Side-chain swaps in a minibinder against a bacterial metal-dependent phosphohydrolase

The starting design is a 67-residue helical minibinder that lays its first and third helices against a largely helical face of a bacterial metal-dependent phosphohydrolase. All structures are models, and every outcome is a computed change in binding rather than an experimental result.

Target sequence: MILSAVRMLEIHSPYTKGHSERVAKLSSILAKQLGLQRDEVTEIYWAALLHDMGKILVPADILNKTGKLTREEFEIVKMHPIWGADVLGNIRELKNIALYVRHHHERFDGKGYPDGLAEKDIPLASRIIAVVDSYDSMIYDRPYRKALKKEDALEEIKRCSGTQFDPEVAKAFLKLIKQDILDKDNSM

Starting design: YSSVYRIREYGKEIIDRAKEFFGEGIDPEKAEELKKEFAKKIEKAENFSEALEISKKALRDFLKALQ

On the binder's first helix, Tyr10, Ile14 and Arg17 gather around the target's Ile56 and Leu57, with Tyr10 and Arg17 hydrogen bonding to nearby target backbone. The binder's Phe21 rests on the target's Leu50, Met53 and Ile56. From the third helix, Leu52, Lys56 and Leu59 cover a greasy strip formed by the target's Ile56, Leu57, Trp83 and Val87, and Lys56 forms a salt bridge with the target's Asp86. The binder's Arg60, Leu63 and Lys64 extend the interface to the target's Ile91. Each mutant carries one or more swaps in the binder and is compared with the running best, initially this design.

The mutant K35M scores far below the starting design. The binder's Lys35 lies on the second helix and has no lasting contact with the target, yet with methionine there the complex cannot be placed reliably. The contacts do not explain this loss.

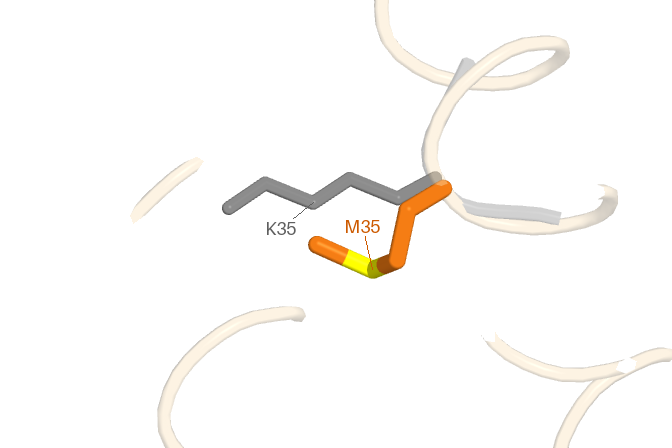
K35M overlaid on the earlier pose, with no target residue near enough to draw; in the close-ups, old side chains are gray, new ones orange and target residues blue. Dashes in these pictures mark polar contacts in a single prediction; the description keeps to bonds found in a majority of the models.

L52F/S55W/R60M is strongly disfavored by the calculation, and no dependable pose emerges. Before these third-helix swaps, Leu52 sits against the target's Leu57 and Trp83, Ser55 grazes the target's Leu57, and Arg60 hydrogen bonds to the backbone of the target's Asp86 and Val87. The larger rings may crowd the interface, and methionine cannot make arginine's side-chain hydrogen bonds, but the effects cannot be separated.

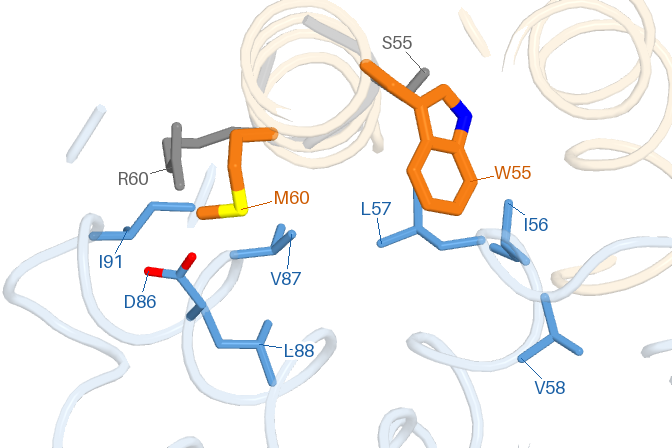
R60M and S55W overlaid on the earlier pose, near the target's Ile56, Leu57, Asp86, Val87 and Ile91.

A65L is predicted to destabilize the complex severely, leaving its arrangement uncertain. Ala65, at the end of the binder's third helix, makes no persistent target contact. A leucine might disturb the binder's own packing, but the interface offers no explanation.

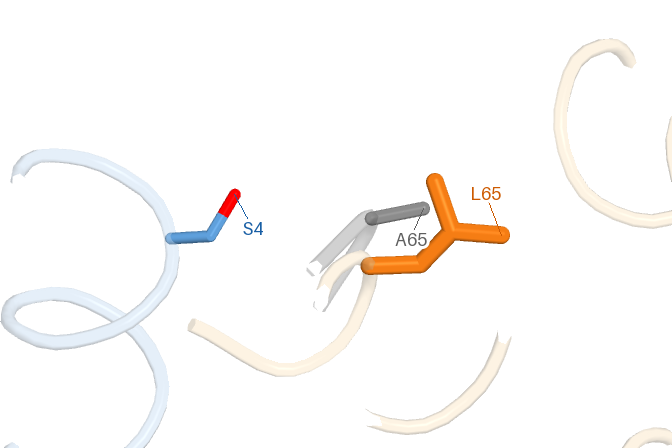
A65L overlaid on the earlier pose, beside the target's Ser4.

With E20W/R60W/L63V, the modelled interface deteriorates and the binder shifts. On the first helix, Glu20 only brushes the target's Tyr15, and Trp20 does no more with the target's Met8 and His12. Trp60 leans on the target's Asn90 but gives up arginine's backbone hydrogen bonds and its packing against Val87 and Ile91. Val63 touches both of those target residues, while the binder's Lys56 loses Val87. The lost hydrogen bonds are a plausible cost, although no swap is tested alone.

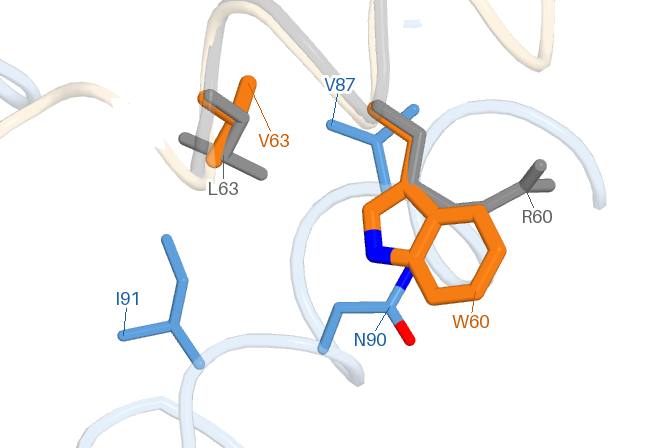
R60W and L63V with the old binder overlaid on the new pose, near the target's Val87, Asn90 and Ile91.

Y5L/F21Q/S55P scores far below the running best and yields no trustworthy pose. The binder's Tyr5 has no regular target contact, but Phe21 covers the target's Leu50, Met53 and Ile56, a nonpolar patch poorly suited to glutamine. Proline at position 55 also removes a backbone hydrogen-bond donor from the middle of the third helix. Either change could account for the loss.

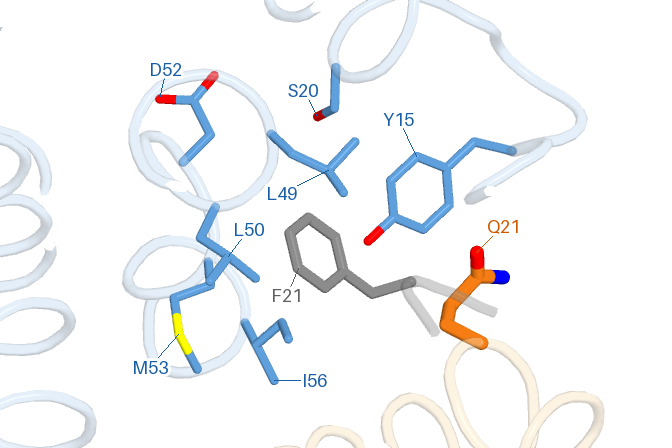
F21Q overlaid on the earlier pose, among target residues including Tyr15, Leu50, Met53 and Ile56.

The single swap L52M is disfavored by the calculation. Methionine meets the target's Leu57 and Trp83 just as leucine does, and the binder's Arg60 even gains a salt bridge with the target's Asp86. The contacts therefore give no clear reason, though branched leucine may fit more snugly than flexible methionine.

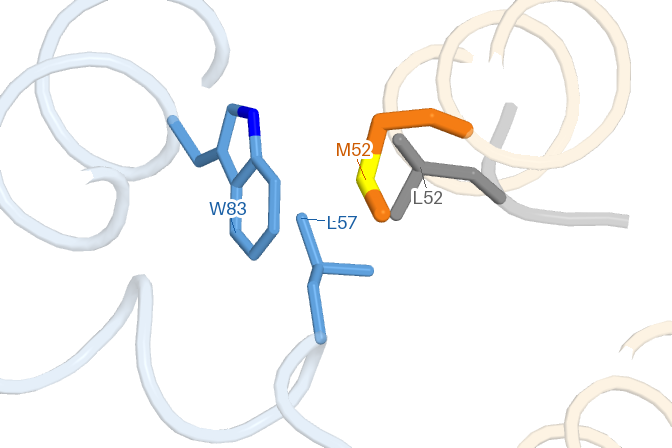
L52M against the target's Leu57 and Trp83.

L59V is predicted to destabilize the complex. The binder's Leu59 reaches the target's Ile56, Leu57 and Val87, whereas valine touches Trp83 instead, in a different binding pose. The shorter side chain probably cannot fill the same space, and its branching next to the backbone is less suited to a helix.

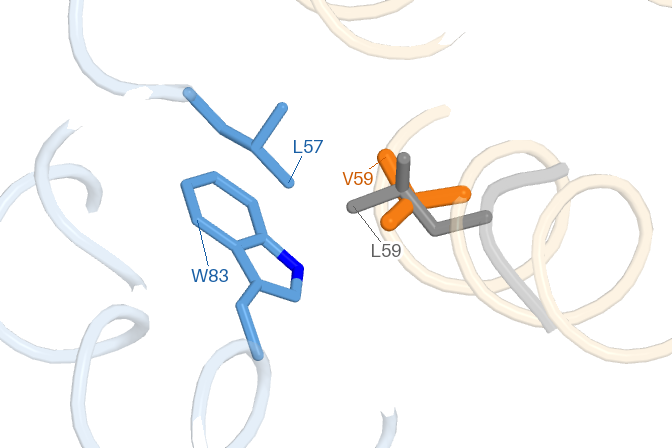
L59V with the old binder overlaid on the new pose, near the target's Leu57 and Trp83.

I15L/K57R/R60T scores far above the starting design and becomes the running best. Binder position 15 stays out of the interface, and Arg57 just reaches the target's Asn90, where lysine had no lasting contact. Thr60 gives up arginine's hydrogen bond to the target's Asp86 and its packing on Val87. It keeps the bond to the Val87 backbone, adds one to Asn90, and still lies against Asn90 and Ile91. A compact side chain with both hydroxyl and methyl groups plausibly suits this partly polar edge, but the gain belongs to the swaps as a set, and all are carried forward.

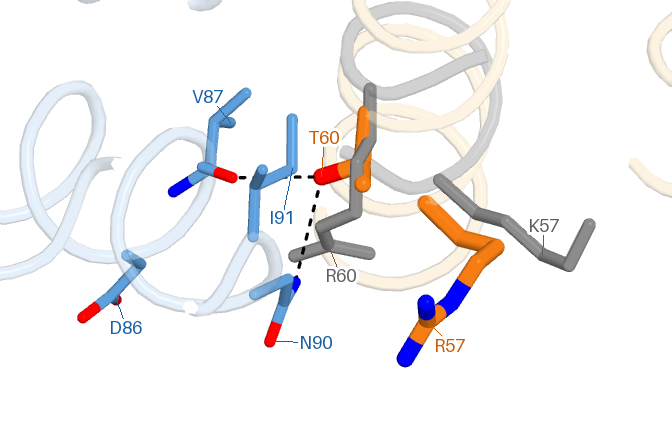
R60T and K57R beside the target's Asp86, Val87, Asn90 and Ile91.

R6H/L52F/Q67N is strongly disfavored, with no reliable placement of the binder. Its Arg6 had formed a salt bridge with the target's Asp61, which a shorter, mostly neutral histidine is unlikely to keep. Its terminal Gln67 had only skimmed the target's Met8. Phenylalanine again replaces the leucine facing the target's Leu57 and Trp83, which makes it a suspect, though it is never tested alone.

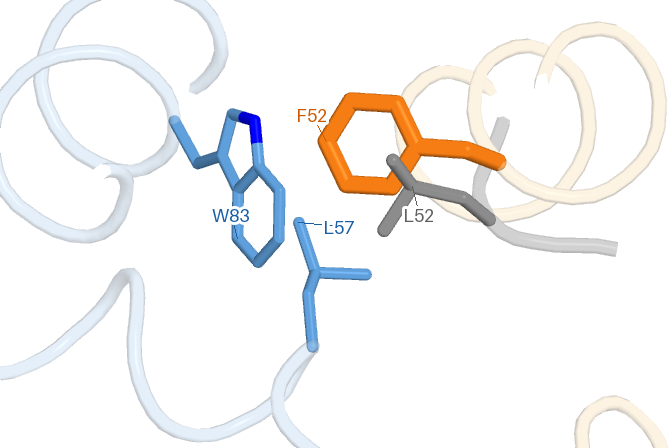
L52F next to the target's Leu57 and Trp83.

With L59K/L63V/K64Q, the modelled interface deteriorates sharply and the pose is left unresolved. The binder's Leu63 and Lys64 had both rested on the target's Ile91. The likeliest problem is Lys59, which would bring a charge among the target's nonpolar Ile56, Leu57 and Val87, although the accompanying swaps may contribute.

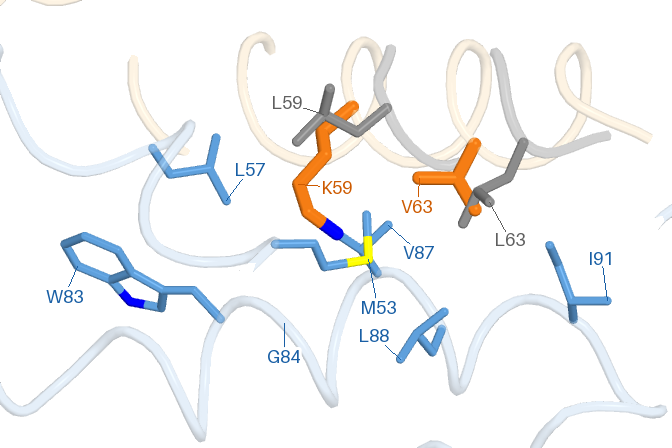
L59K and L63V overlaid on the earlier pose, among target residues including Met53, Leu57, Trp83, Val87 and Ile91.

K64E is predicted to stabilize the complex and is kept in the new running best. Both lysine and glutamate lie against the target's Ile91, presumably through their carbon chains, so the contacts do not explain the gain. The reversed charge may ease repulsion near the binder's lysine-rich third helix.

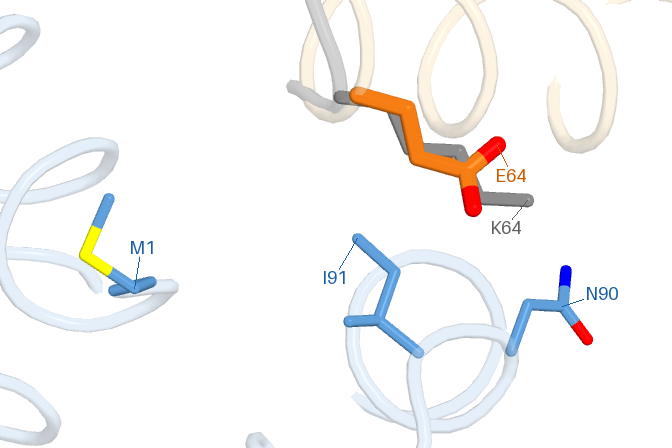
K64E near the target's Met1, Asn90 and Ile91.

F21I scores below this running best. By now the binder's Phe21 contacts the target's Leu9, Tyr15, Met53 and Ile56, with a backbone hydrogen bond to Ser13. Isoleucine retains only Ile56. The binder's Phe22 and Leu66 also lose the target's Leu9, while Arg17 picks up the target's Ala60. A broad ring appears to span this patch in a way that a smaller aliphatic group cannot.

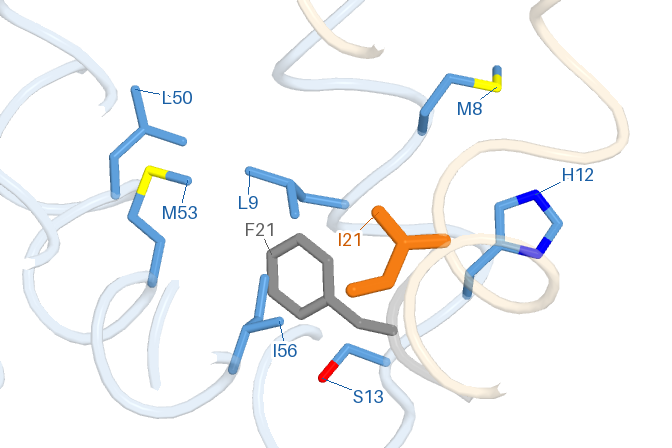
F21I among target residues including Leu9, Ser13, Met53 and Ile56.

K12Q/F21I/N47T is disfavored by the calculation. Binder positions 12 and 47 have no sustained target contact before or after. Ile21 now touches the target's Ala5, Met8 and Ile56, but again lacks the ring's other partners. The binder's Arg17 loses its hydrogen bond to the target's Lys55 backbone, and Phe22 and Leu66 lose the target's Leu9 and Ala5, respectively. The added swaps do not rescue F21I.

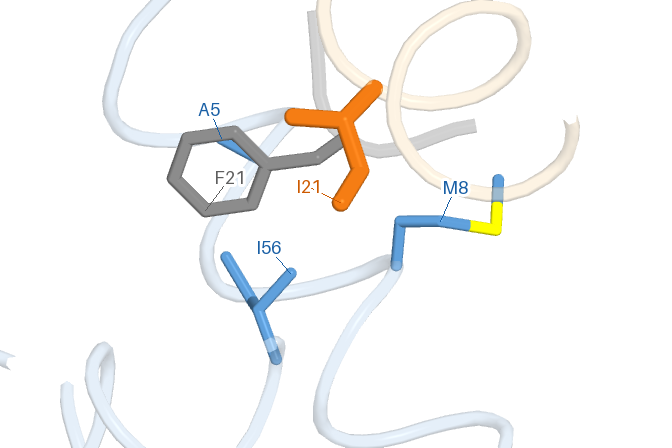
F21I with the old binder overlaid on the new pose, near the target's Ala5, Met8 and Ile56.

L59F is predicted to destabilize the complex greatly, and no convincing pose is found. The ring is probably too bulky for the space that leucine occupies between the target's Ile56, Leu57 and Val87. Taken with the valine result, this suggests that size and shape matter here as well as hydrophobicity.

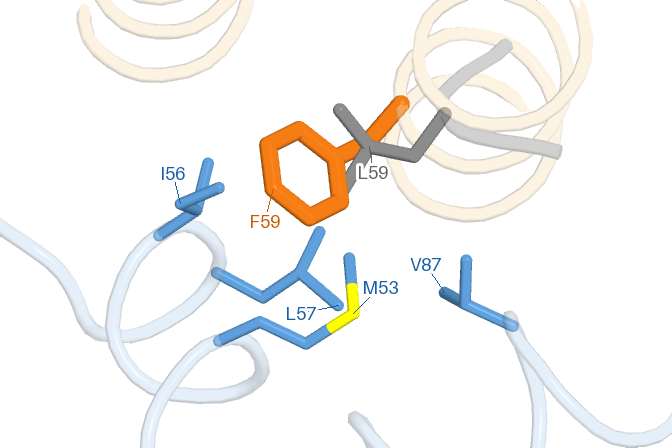
L59F overlaid on the earlier pose, against the target's Met53, Ile56, Leu57 and Val87.

With E13N, the modelled interface deteriorates. Glu13, on the binder's first helix, rests on the target's Ala60 and hydrogen bonds to its backbone. Asparagine, probably too short, keeps neither contact. Elsewhere the binder's Phe21 and Phe22 lose the target's Leu9, and Thr60 loses its bond to the target's Val87. New contacts of Phe22 with the target's Met53 and of Leu66 with the target's Met8 evidently do not compensate.

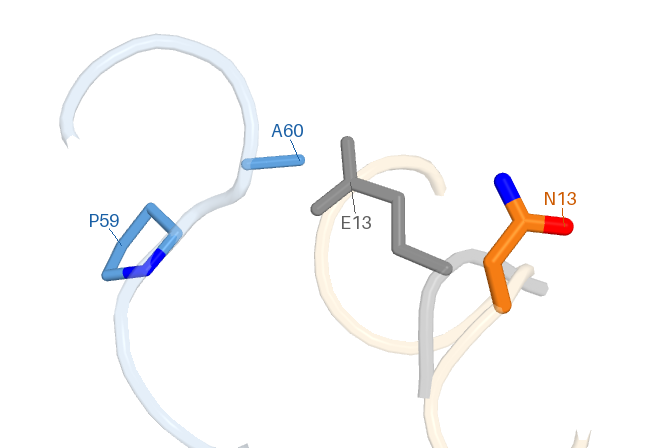
E13N beside the target's Pro59 and Ala60.

The best design overall carries I15L/K57R/R60T/K64E. It scores far above the starting design, and its interface is predicted with confidence.

Final design: YSSVYRIREYGKEILDRAKEFFGEGIDPEKAEELKKEFAKKIEKAENFSEALEISKRALTDFLEALQ

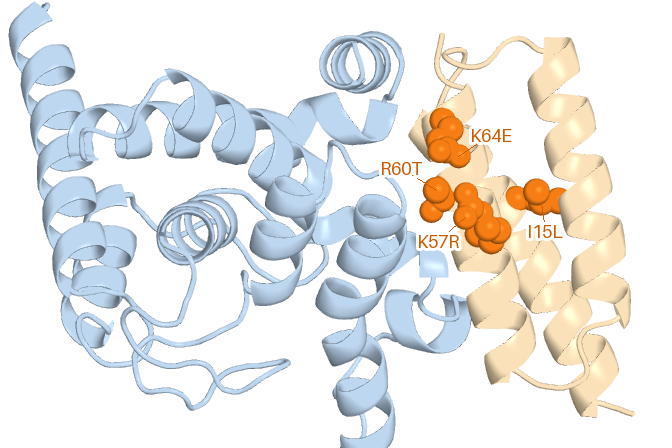
The whole final complex, with the target pale blue, the binder pale orange and side chains that differ from the start as orange spheres.

The predictions favor a binder that closely covers the target's Ile56, Leu57, Trp83 and Val87. Leucine is preferred at binder positions 52 and 59, and phenylalanine at 21 spans the neighboring patch. Binder Tyr10, Ile14, Arg17 and Lys56 support this core in the models, though none is varied.

Around the core, the calculation favors polar side chains of suitable reach: glutamate at 13 for the target's Ala60 backbone, threonine at 60 for its Val87 backbone and Asn90 (tested only with Leu15 and Arg57), and glutamate at 64 beside its Ile91. The binder's Arg6 pairs with the target's Asp61 and seems worth keeping. The predictions argue against shrinking, enlarging or charging position 59, trading the ring at 21 for a smaller group, and assuming that positions without target contacts, such as 35 and 65, can freely take larger or greasier side chains.